Editing a minibinder against an M67 family metallopeptidase

The target was an M67 family metallopeptidase from a Rhodospirillaceae bacterium.

Target sequence: MIQLDKFQFEQIEQAARAAYPAECCGLLVGKRTAETVTLSRIVPSVNLLADQGNDRFEIDPQIRINLERELRGSDDSIVGHYHSHPDHPAQPSETDLEQAFEPDLIWLIVSVRDDEATDVKAHMIDPATGTFVEISCQVK

Starting binder sequence: QKLTKEEIEYIFEYLEAILDFLRFLLERFRKAVKEKDEELIEAIKKRFKRAVKFFLRLLKFVEDDEESEEFKEILKEIVKEFEEIEKEAEQ

Co-folded model of the target and the binder:
């Protein structure tokens, strides 16, 4: 299960609206416990693929590298990333699966239509199948 | 612009994780080819290609570090093995 607060959700929703009709993206920072991941920070990234289509994203590797260095030695870690799906459900696409290189990361997907974010879902790679499964997402 | 020692170490750790993912894909690819699962074969090709492109992008950050040549050679061997399996699938 992943937990985020209303401010974190609003930050992602506003990023999705601002990027529409392209995808927004960024990194999720938090803490893992046995069955729960709790977010502490949302770290926006430029979408390196925003000019190549409205159905794809890539987080700037420099942002990830800087963040990992910043978090070294702390109790927080990169636990996943988020991106938006303009005019499509909050479910992973084939393009999303193509870049799922790290099975332990949580994928938070926000479905957004013209000036409105309508849905958020969380997903992970099932290690047995190598494909996505939905996990519980709670906004407090 | 100039990477710290810690950033260089992180990039190599990240490259190692992607190599593990590529090896995972190789094993799945062998099974898919053996079972003639054409949809899975095509899906794995796309995932492999995307992972290789990303690996090479990361590798550029550390291209001046002497350890980068070892990672490049490991990638070449993995790609060679993938291509051999792919050739078998065409028979």
């Amino acid at each position: 299960m992943i937990q985020l607060d209303k401010f974190q959700f609003e930050q992602i929703e506003q990023a999705a609206r601002a990027a529409y009709p392209a995808e927004c993206c960024g990194l999720l920072v938090g803490k893992r416990t046995a069955e729960t991941v709790t977010l502490s920070r949302i770290v926006p990234s430029v979408n390196l693929l925003a000019d190549q289509g409205n159905d794809r994203f890539e987080i700037d590797p420099q942002i990830r590298i800087n963040l990992e260095r910043e978090l070294r030695g702390s109790d927080d870690s990169i636990v996943g990333h988020y991106h938006s799906h303009p005019d499509h459900p909050a479910q992973p696409s084939e393009t999303d699966l193509e870049q799922a290189f790290e099975p332990d990361l949580i994928w938070l997907i926000v479905s957004v239509r013209d000036d409105e974010a309508t849905d958020v879902k969380a997903h992970m790679i099932d290690p047995a199948t190598g494909t996505f499964v939905e996990i519980s997402c709670q906004v407090k | 612009q100039k990477l710290t020692k810690e950033e260089i170490e992180y990039i190599f750790e990240y490259l190692e994780a992607i190599l593990d993912f590529l090896r995972f894909l190789l094993e799945r690819f062998r099974k898919a080819v053996k079972e003639k699962d054409e949809e899975l074969i095509e899906a794995i090709k796309k995932r492999f290609k995307r992972a290789v492109k990303f690996f090479l992008r990361l590798l550029k950050f550390v291209e001046d570090d002497e350890e980068s040549e070892e990672f490049k050679e490991i990638l070449k061997e993995i790609v060679k093995e993938f291509e051999e399996i792919e050739k078998e699938a065409e028979q």

Every structure and binding outcome here came from computation, and none was measured.

We began with the starting binder as our template, the design to beat. The first candidate put valine in place of Phe21, a first-helix residue resting against the target's Ala100 and Phe101. Following this edit, the predicted complex was less stable. The model could not place the binder with confidence, so any explanation is tentative, but valine may have been too short to reach that loop.

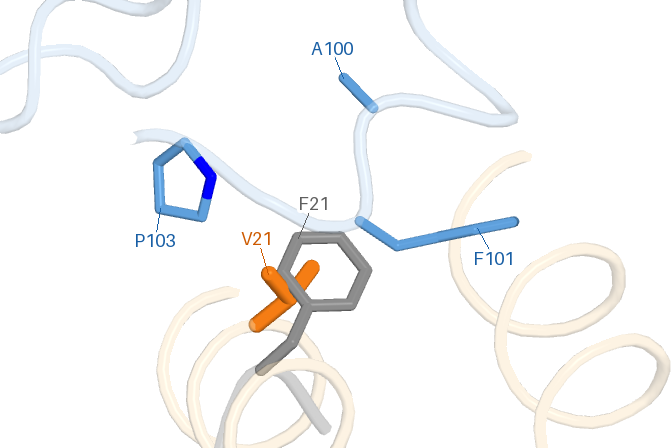
Valine in place of binder Phe21 near target Ala100, Phe101 and Pro103, with the old side chain gray, the new one orange and target residues blue. Only one of the repeated predictions is pictured each time, with dashes for its possible hydrogen bonds; the text follows the consensus of the predictions, so the two can differ.

Next came aspartate in place of Thr4, in the binder's opening loop, where threonine only grazed the target's Arg69. This appeared to improve predicted binding. Aspartate formed a salt bridge with Arg69, while the binder's Glu7 lost its own. An acid probably suited this positively charged patch, and the candidate became the template.

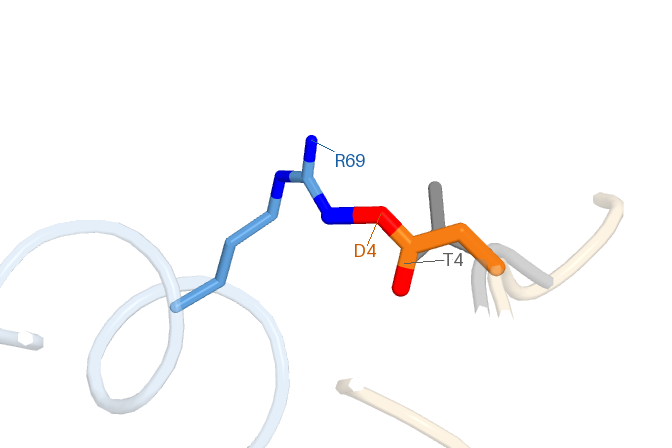
Aspartate in place of binder Thr4, with target Arg69.

Then came tryptophan in place of Tyr14, which lay in the first helix, packing against and hydrogen bonding to the target's Arg64 and Glu102. The computed outcome was a greatly stabilized complex. Tryptophan still touched both, kept the hydrogen bond to Glu102 and also reached the target's Pro61, while the binder's Glu6 gained a salt bridge to Arg69. The broader ring likely filled this site better, and it joined the template.

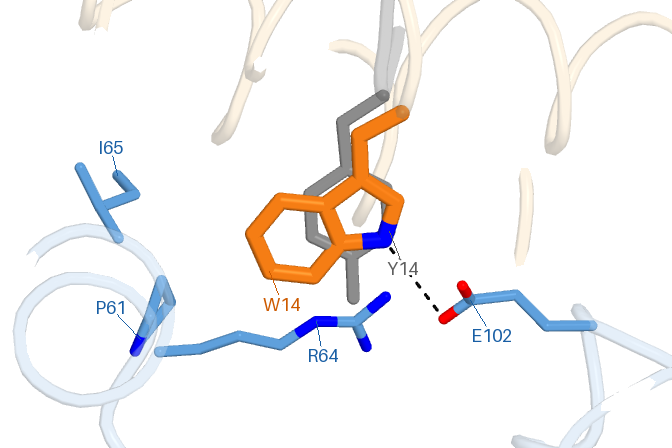
Tryptophan in place of binder Tyr14, with target Pro61, Arg64, Ile65 and Glu102.

Farther along that helix, a candidate put methionine in place of Arg28, which hydrogen bonded to the backbone of the target's Ala128 and Thr129. For predicted binding, the edit was neutral. Methionine could not make those bonds and only brushed Thr129, suggesting that they contributed little. The template stayed.

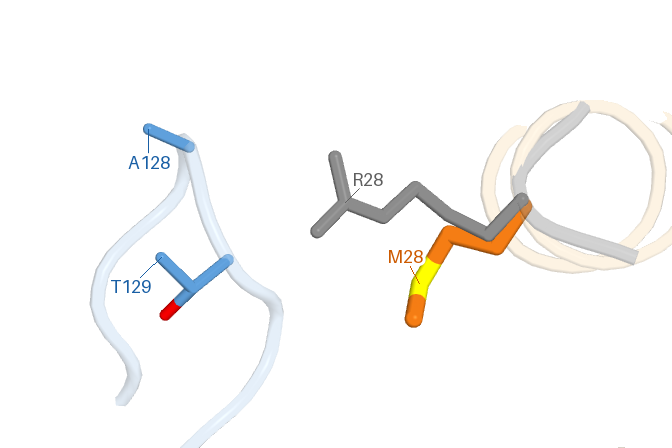
Methionine in place of binder Arg28, with target Ala128 and Thr129.

In the second helix, we saw arginine in place of Lys46, which paired with the target's Glu94 and lay against Glu98. The modelled interface was plausibly as stable as before. Arginine bridged to both glutamates, but exposed salt bridges compete with water, which may explain why nothing was gained. Lysine remained.

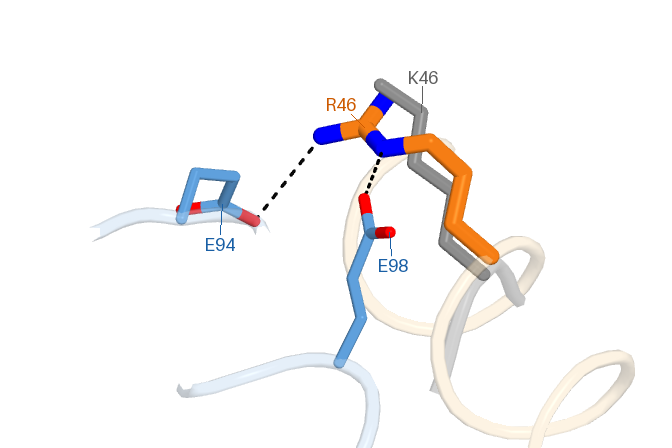
Arginine in place of binder Lys46, with target Glu94 and Glu98.

Another candidate put isoleucine in place of Ala51, a second-helix residue touching the target's Phe101. Modeling suggested that the binder retained its affinity. Isoleucine met the same ring, and the binder's Ile18 gained contact with it while Arg50 lost contact. There was apparently room for bulk but no reward, so alanine stayed.

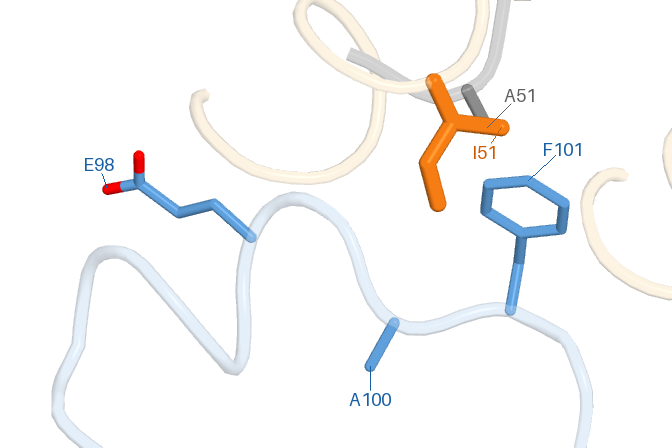
Isoleucine in place of binder Ala51, with target Glu98, Ala100 and Phe101.

The next candidate combined aspartate in place of Glu7, lysine in place of Ala43 and alanine in place of Arg50. On the target, Glu7 had touched Ile65 and Arg69, Ala43 had no lasting partner, and Arg50 had paired with Glu98 and leaned on Phe101. Following these edits, the predicted complex was more stable. Asp7 bridged to the target's Arg69 and Arg72, despite lying near the like-charged Glu68, and the binder's Asp4 and Glu6 now paired with Arg72. Lys43 skimmed Glu94, and Ala50 kept only Phe101. Better charge pairing may have helped, though no edit could be credited alone. All three entered the template.

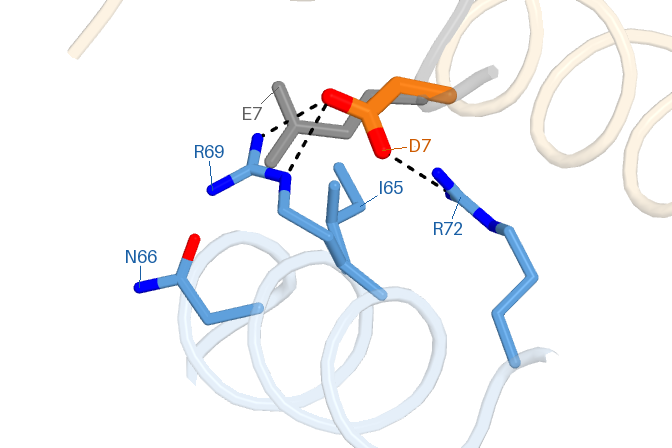
Aspartate in place of binder Glu7, with target Ile65, Asn66, Arg69 and Arg72.

We then saw glutamate in place of Lys2, tryptophan in place of Tyr10 and phenylalanine in place of Arg57. On the target, Lys2 had grazed Arg69, Tyr10 had hydrogen bonded to Arg64 and touched Glu68, and Arg57 had paired with Glu58 beside Pro61. The combination appeared to impair predicted binding severely. Glu2 still just grazed Arg69. Trp10 packed more widely but lost the hydrogen bond, Phe57 lost the salt bridge, and the binder's Trp14 slipped off Pro61. Any of these losses could have mattered, and the template stood.

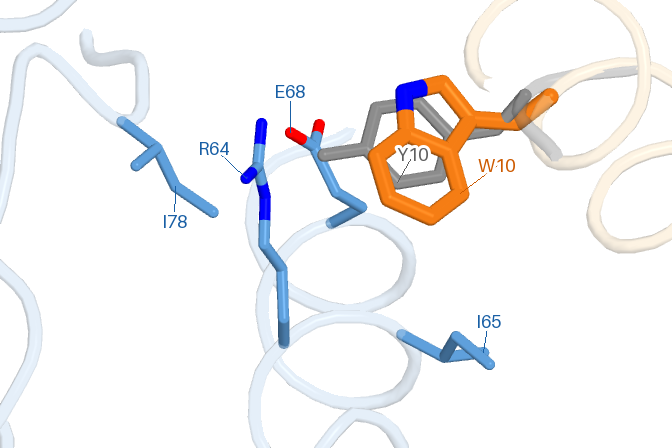
Tryptophan in place of binder Tyr10, with target Arg64, Ile65, Glu68 and Ile78.

Next were asparagine in place of Lys2, histidine in place of Phe21 and arginine in place of Lys46. The old residues had, respectively, brushed the target's Arg69, covered Phe101 and Pro103, and touched Glu98. The computed outcome was an essentially unchanged complex. Asn2 remained marginal, Arg46 added a salt bridge to Glu98, and His21 kept Phe101 but not Pro103. Histidine's ring perhaps preserved packing that valine could not. None was kept.

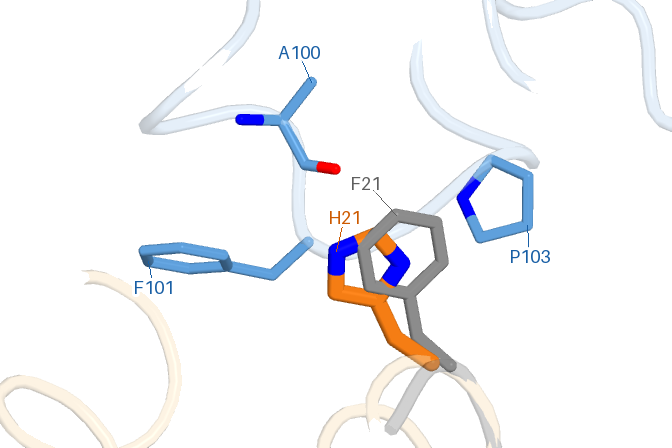
Histidine in place of binder Phe21, with target Ala100, Phe101 and Pro103.

Then came lysine in place of Arg57, the second-helix partner of the target's Glu58 and Pro61. For predicted binding, this was neutral. Lysine kept the salt bridge and gave up the proline, suggesting that either positive side chain would serve. Arginine stayed.

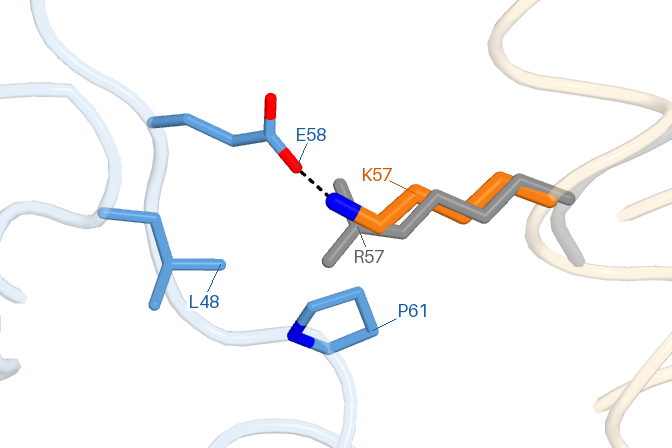
Lysine in place of binder Arg57, with target Leu48, Glu58 and Pro61.

Another candidate carried methionine in place of Tyr10, histidine in place of Trp14 and leucine in place of Phe61. On the target, Tyr10 had bonded to Arg64, Trp14 had spanned Pro61, Arg64 and Glu102, and Phe61 had covered Pro61, Gln62 and Ile65. The modelled interface was plausibly far less stable. Met10 and His14 touched only the target's Glu68, and Leu61 scarcely reached Gln62 and Ile65. Shrinking these aromatics together probably stripped much of the packing from the target's helix, and the template stood.

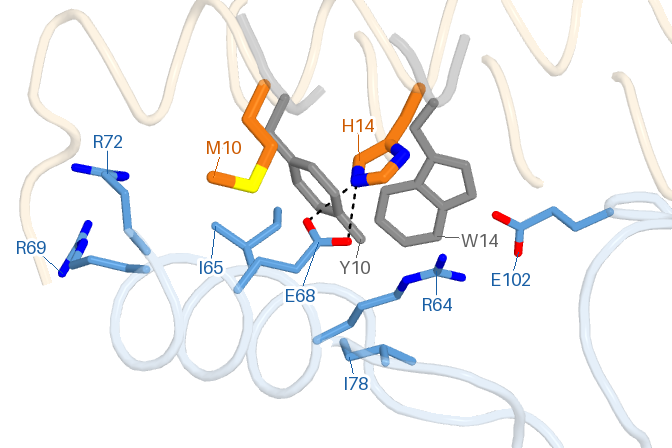
Histidine in place of binder Trp14 and methionine in place of Tyr10, with target Arg64, Ile65, Glu68, Arg69, Arg72, Ile78 and Glu102.

We next saw asparagine in place of Gln1, aspartate in place of Glu6 and, again, histidine in place of Phe21. On the target, Gln1 had touched Gln62, Glu6 had paired with Arg72, and Phe21 had covered Phe101 and Pro103. Modeling suggested that the binder retained its affinity. Asn1 only brushed Asn66, Asp6 touched Arg72 without a salt bridge, and His21 held Phe101. The lost contacts seemed dispensable, but the edits were not kept.

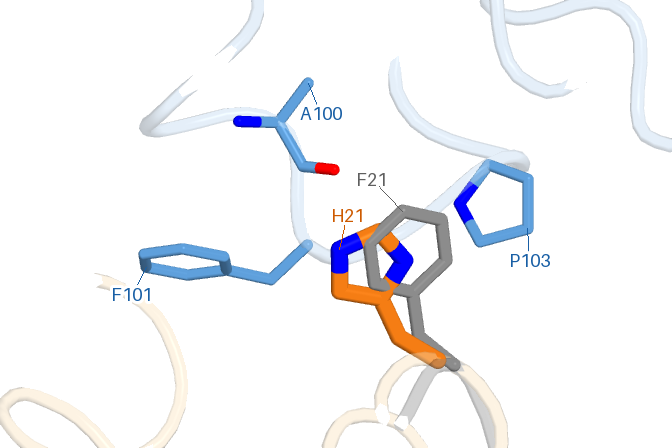
Histidine in place of binder Phe21, with target Ala100, Phe101 and Pro103.

A single edit then put glutamate in place of Trp14, whose ring lay against the target's Pro61, Arg64 and Glu102. Following it, the predicted complex was much less stable. Glutamate made a salt bridge with Arg64, but lost the ring's packing and brought negative charge close to Glu102. Charge pairing apparently could not replace a broad aromatic surface, and tryptophan stayed.

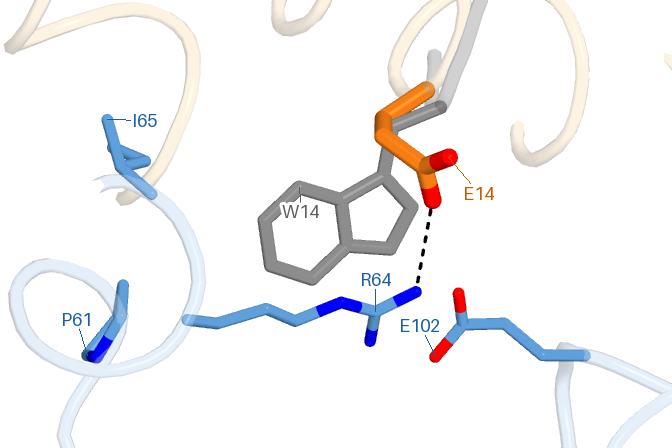
Glutamate in place of binder Trp14, with target Pro61, Arg64, Ile65 and Glu102.

Then came leucine in place of Glu6, methionine in place of Phe21 and tyrosine in place of Phe61. Their target partners had been, respectively, Arg72; Phe101 and Pro103; and Pro61, Gln62 and Ile65. The set appeared to have no effect on predicted binding. Leu6 touched Arg72 without pairing charges, Met21 kept both partners, and Tyr61 kept Pro61 and Ile65. Largely preserved packing likely explained the tie, and the template remained.

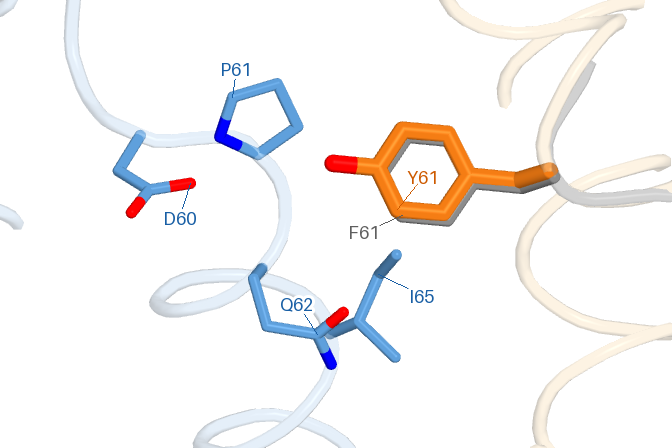
Tyrosine in place of binder Phe61, with target Asp60, Pro61, Gln62 and Ile65.

Another candidate had threonine in place of Phe24, arginine in place of Lys43 and glutamate in place of Lys46. The old residues had touched the target's Gly130, Glu94 (only lightly) and Glu98, respectively. The computed outcome left the complex about as stable. Thr24 lost contact, Arg43 paired with Glu94 and touched Leu97, and Glu46 sat beside the like-charged Glu98. Either gains offset losses or this region was forgiving. None was carried forward.

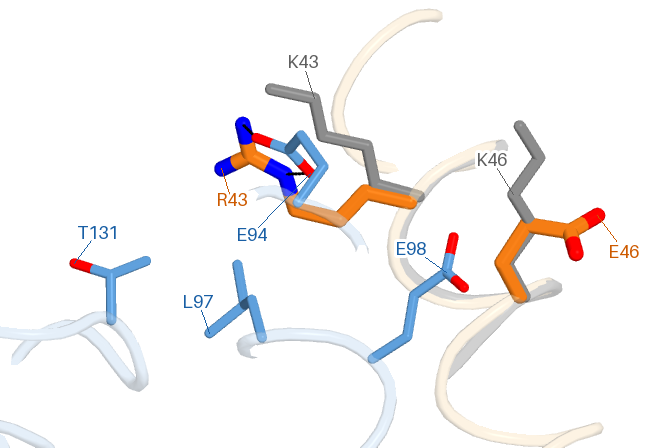
Arginine in place of binder Lys43 and glutamate in place of Lys46, with target Glu94, Leu97, Glu98 and Thr131.

We also saw glutamine in place of Asp4, histidine in place of Tyr10 and tyrosine in place of Phe21. On the target, Asp4 had paired with Arg72, Tyr10 had bonded to Arg64, and Phe21 had covered Phe101 and Pro103. For predicted binding, the combination was strongly detrimental. Gln4 and the binder's Glu6 both lost salt bridges to Arg72, His10 touched only Glu68, and Tyr21 traded Pro103 for Ala100. The missing polar contacts were plausible causes, though they could not be separated, and the template stood.

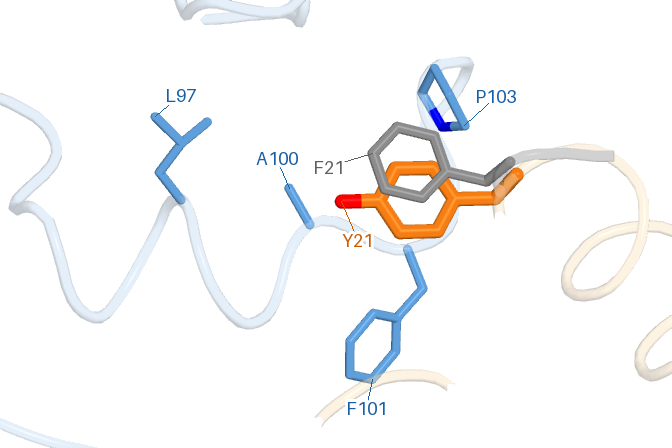
Tyrosine in place of binder Phe21, with target Leu97, Ala100, Phe101 and Pro103.

The best design overall therefore carried Asp4, Asp7, Trp14, Lys43 and Ala50. It had a confidently modelled interface and was predicted to bind far better than the start.

Final binder sequence: QKLDKEDIEYIFEWLEAILDFLRFLLERFRKAVKEKDEELIEKIKKRFKAAVKFFLRLLKFVEDDEESEEFKEILKEIVKEFEEIEKEAEQ

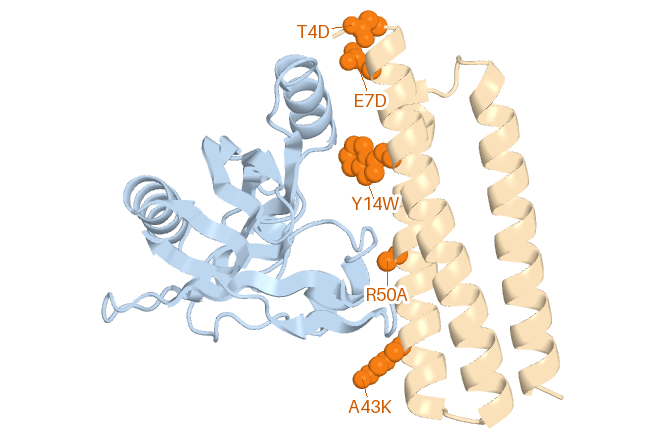
The final complex, with the target pale blue, the binder pale orange and side chains that differ from the start as orange spheres.

So what did this target want? The predictions favored, most clearly, tryptophan at binder position 14, against the target's Pro61, Arg64 and Glu102. They favored acids at binder position 4 and, less certainly, 7, facing the target's Arg69 and Arg72. Tyrosine at 10 looked worth keeping: every replacement lost the hydrogen bond to Arg64 and fared badly, though always alongside other edits.

Binder position 21 seemed to need enough reach to meet the target's Phe101, with histidine and methionine tolerated in combinations. An aromatic ring at 61 and a positive charge at 57 were the safer choices, while 28, 46 and 51 accepted changes without benefit. The predictions argued against valine at 21, an acid at 14, shrinking the aromatics together, and assuming that an added salt bridge would strengthen binding.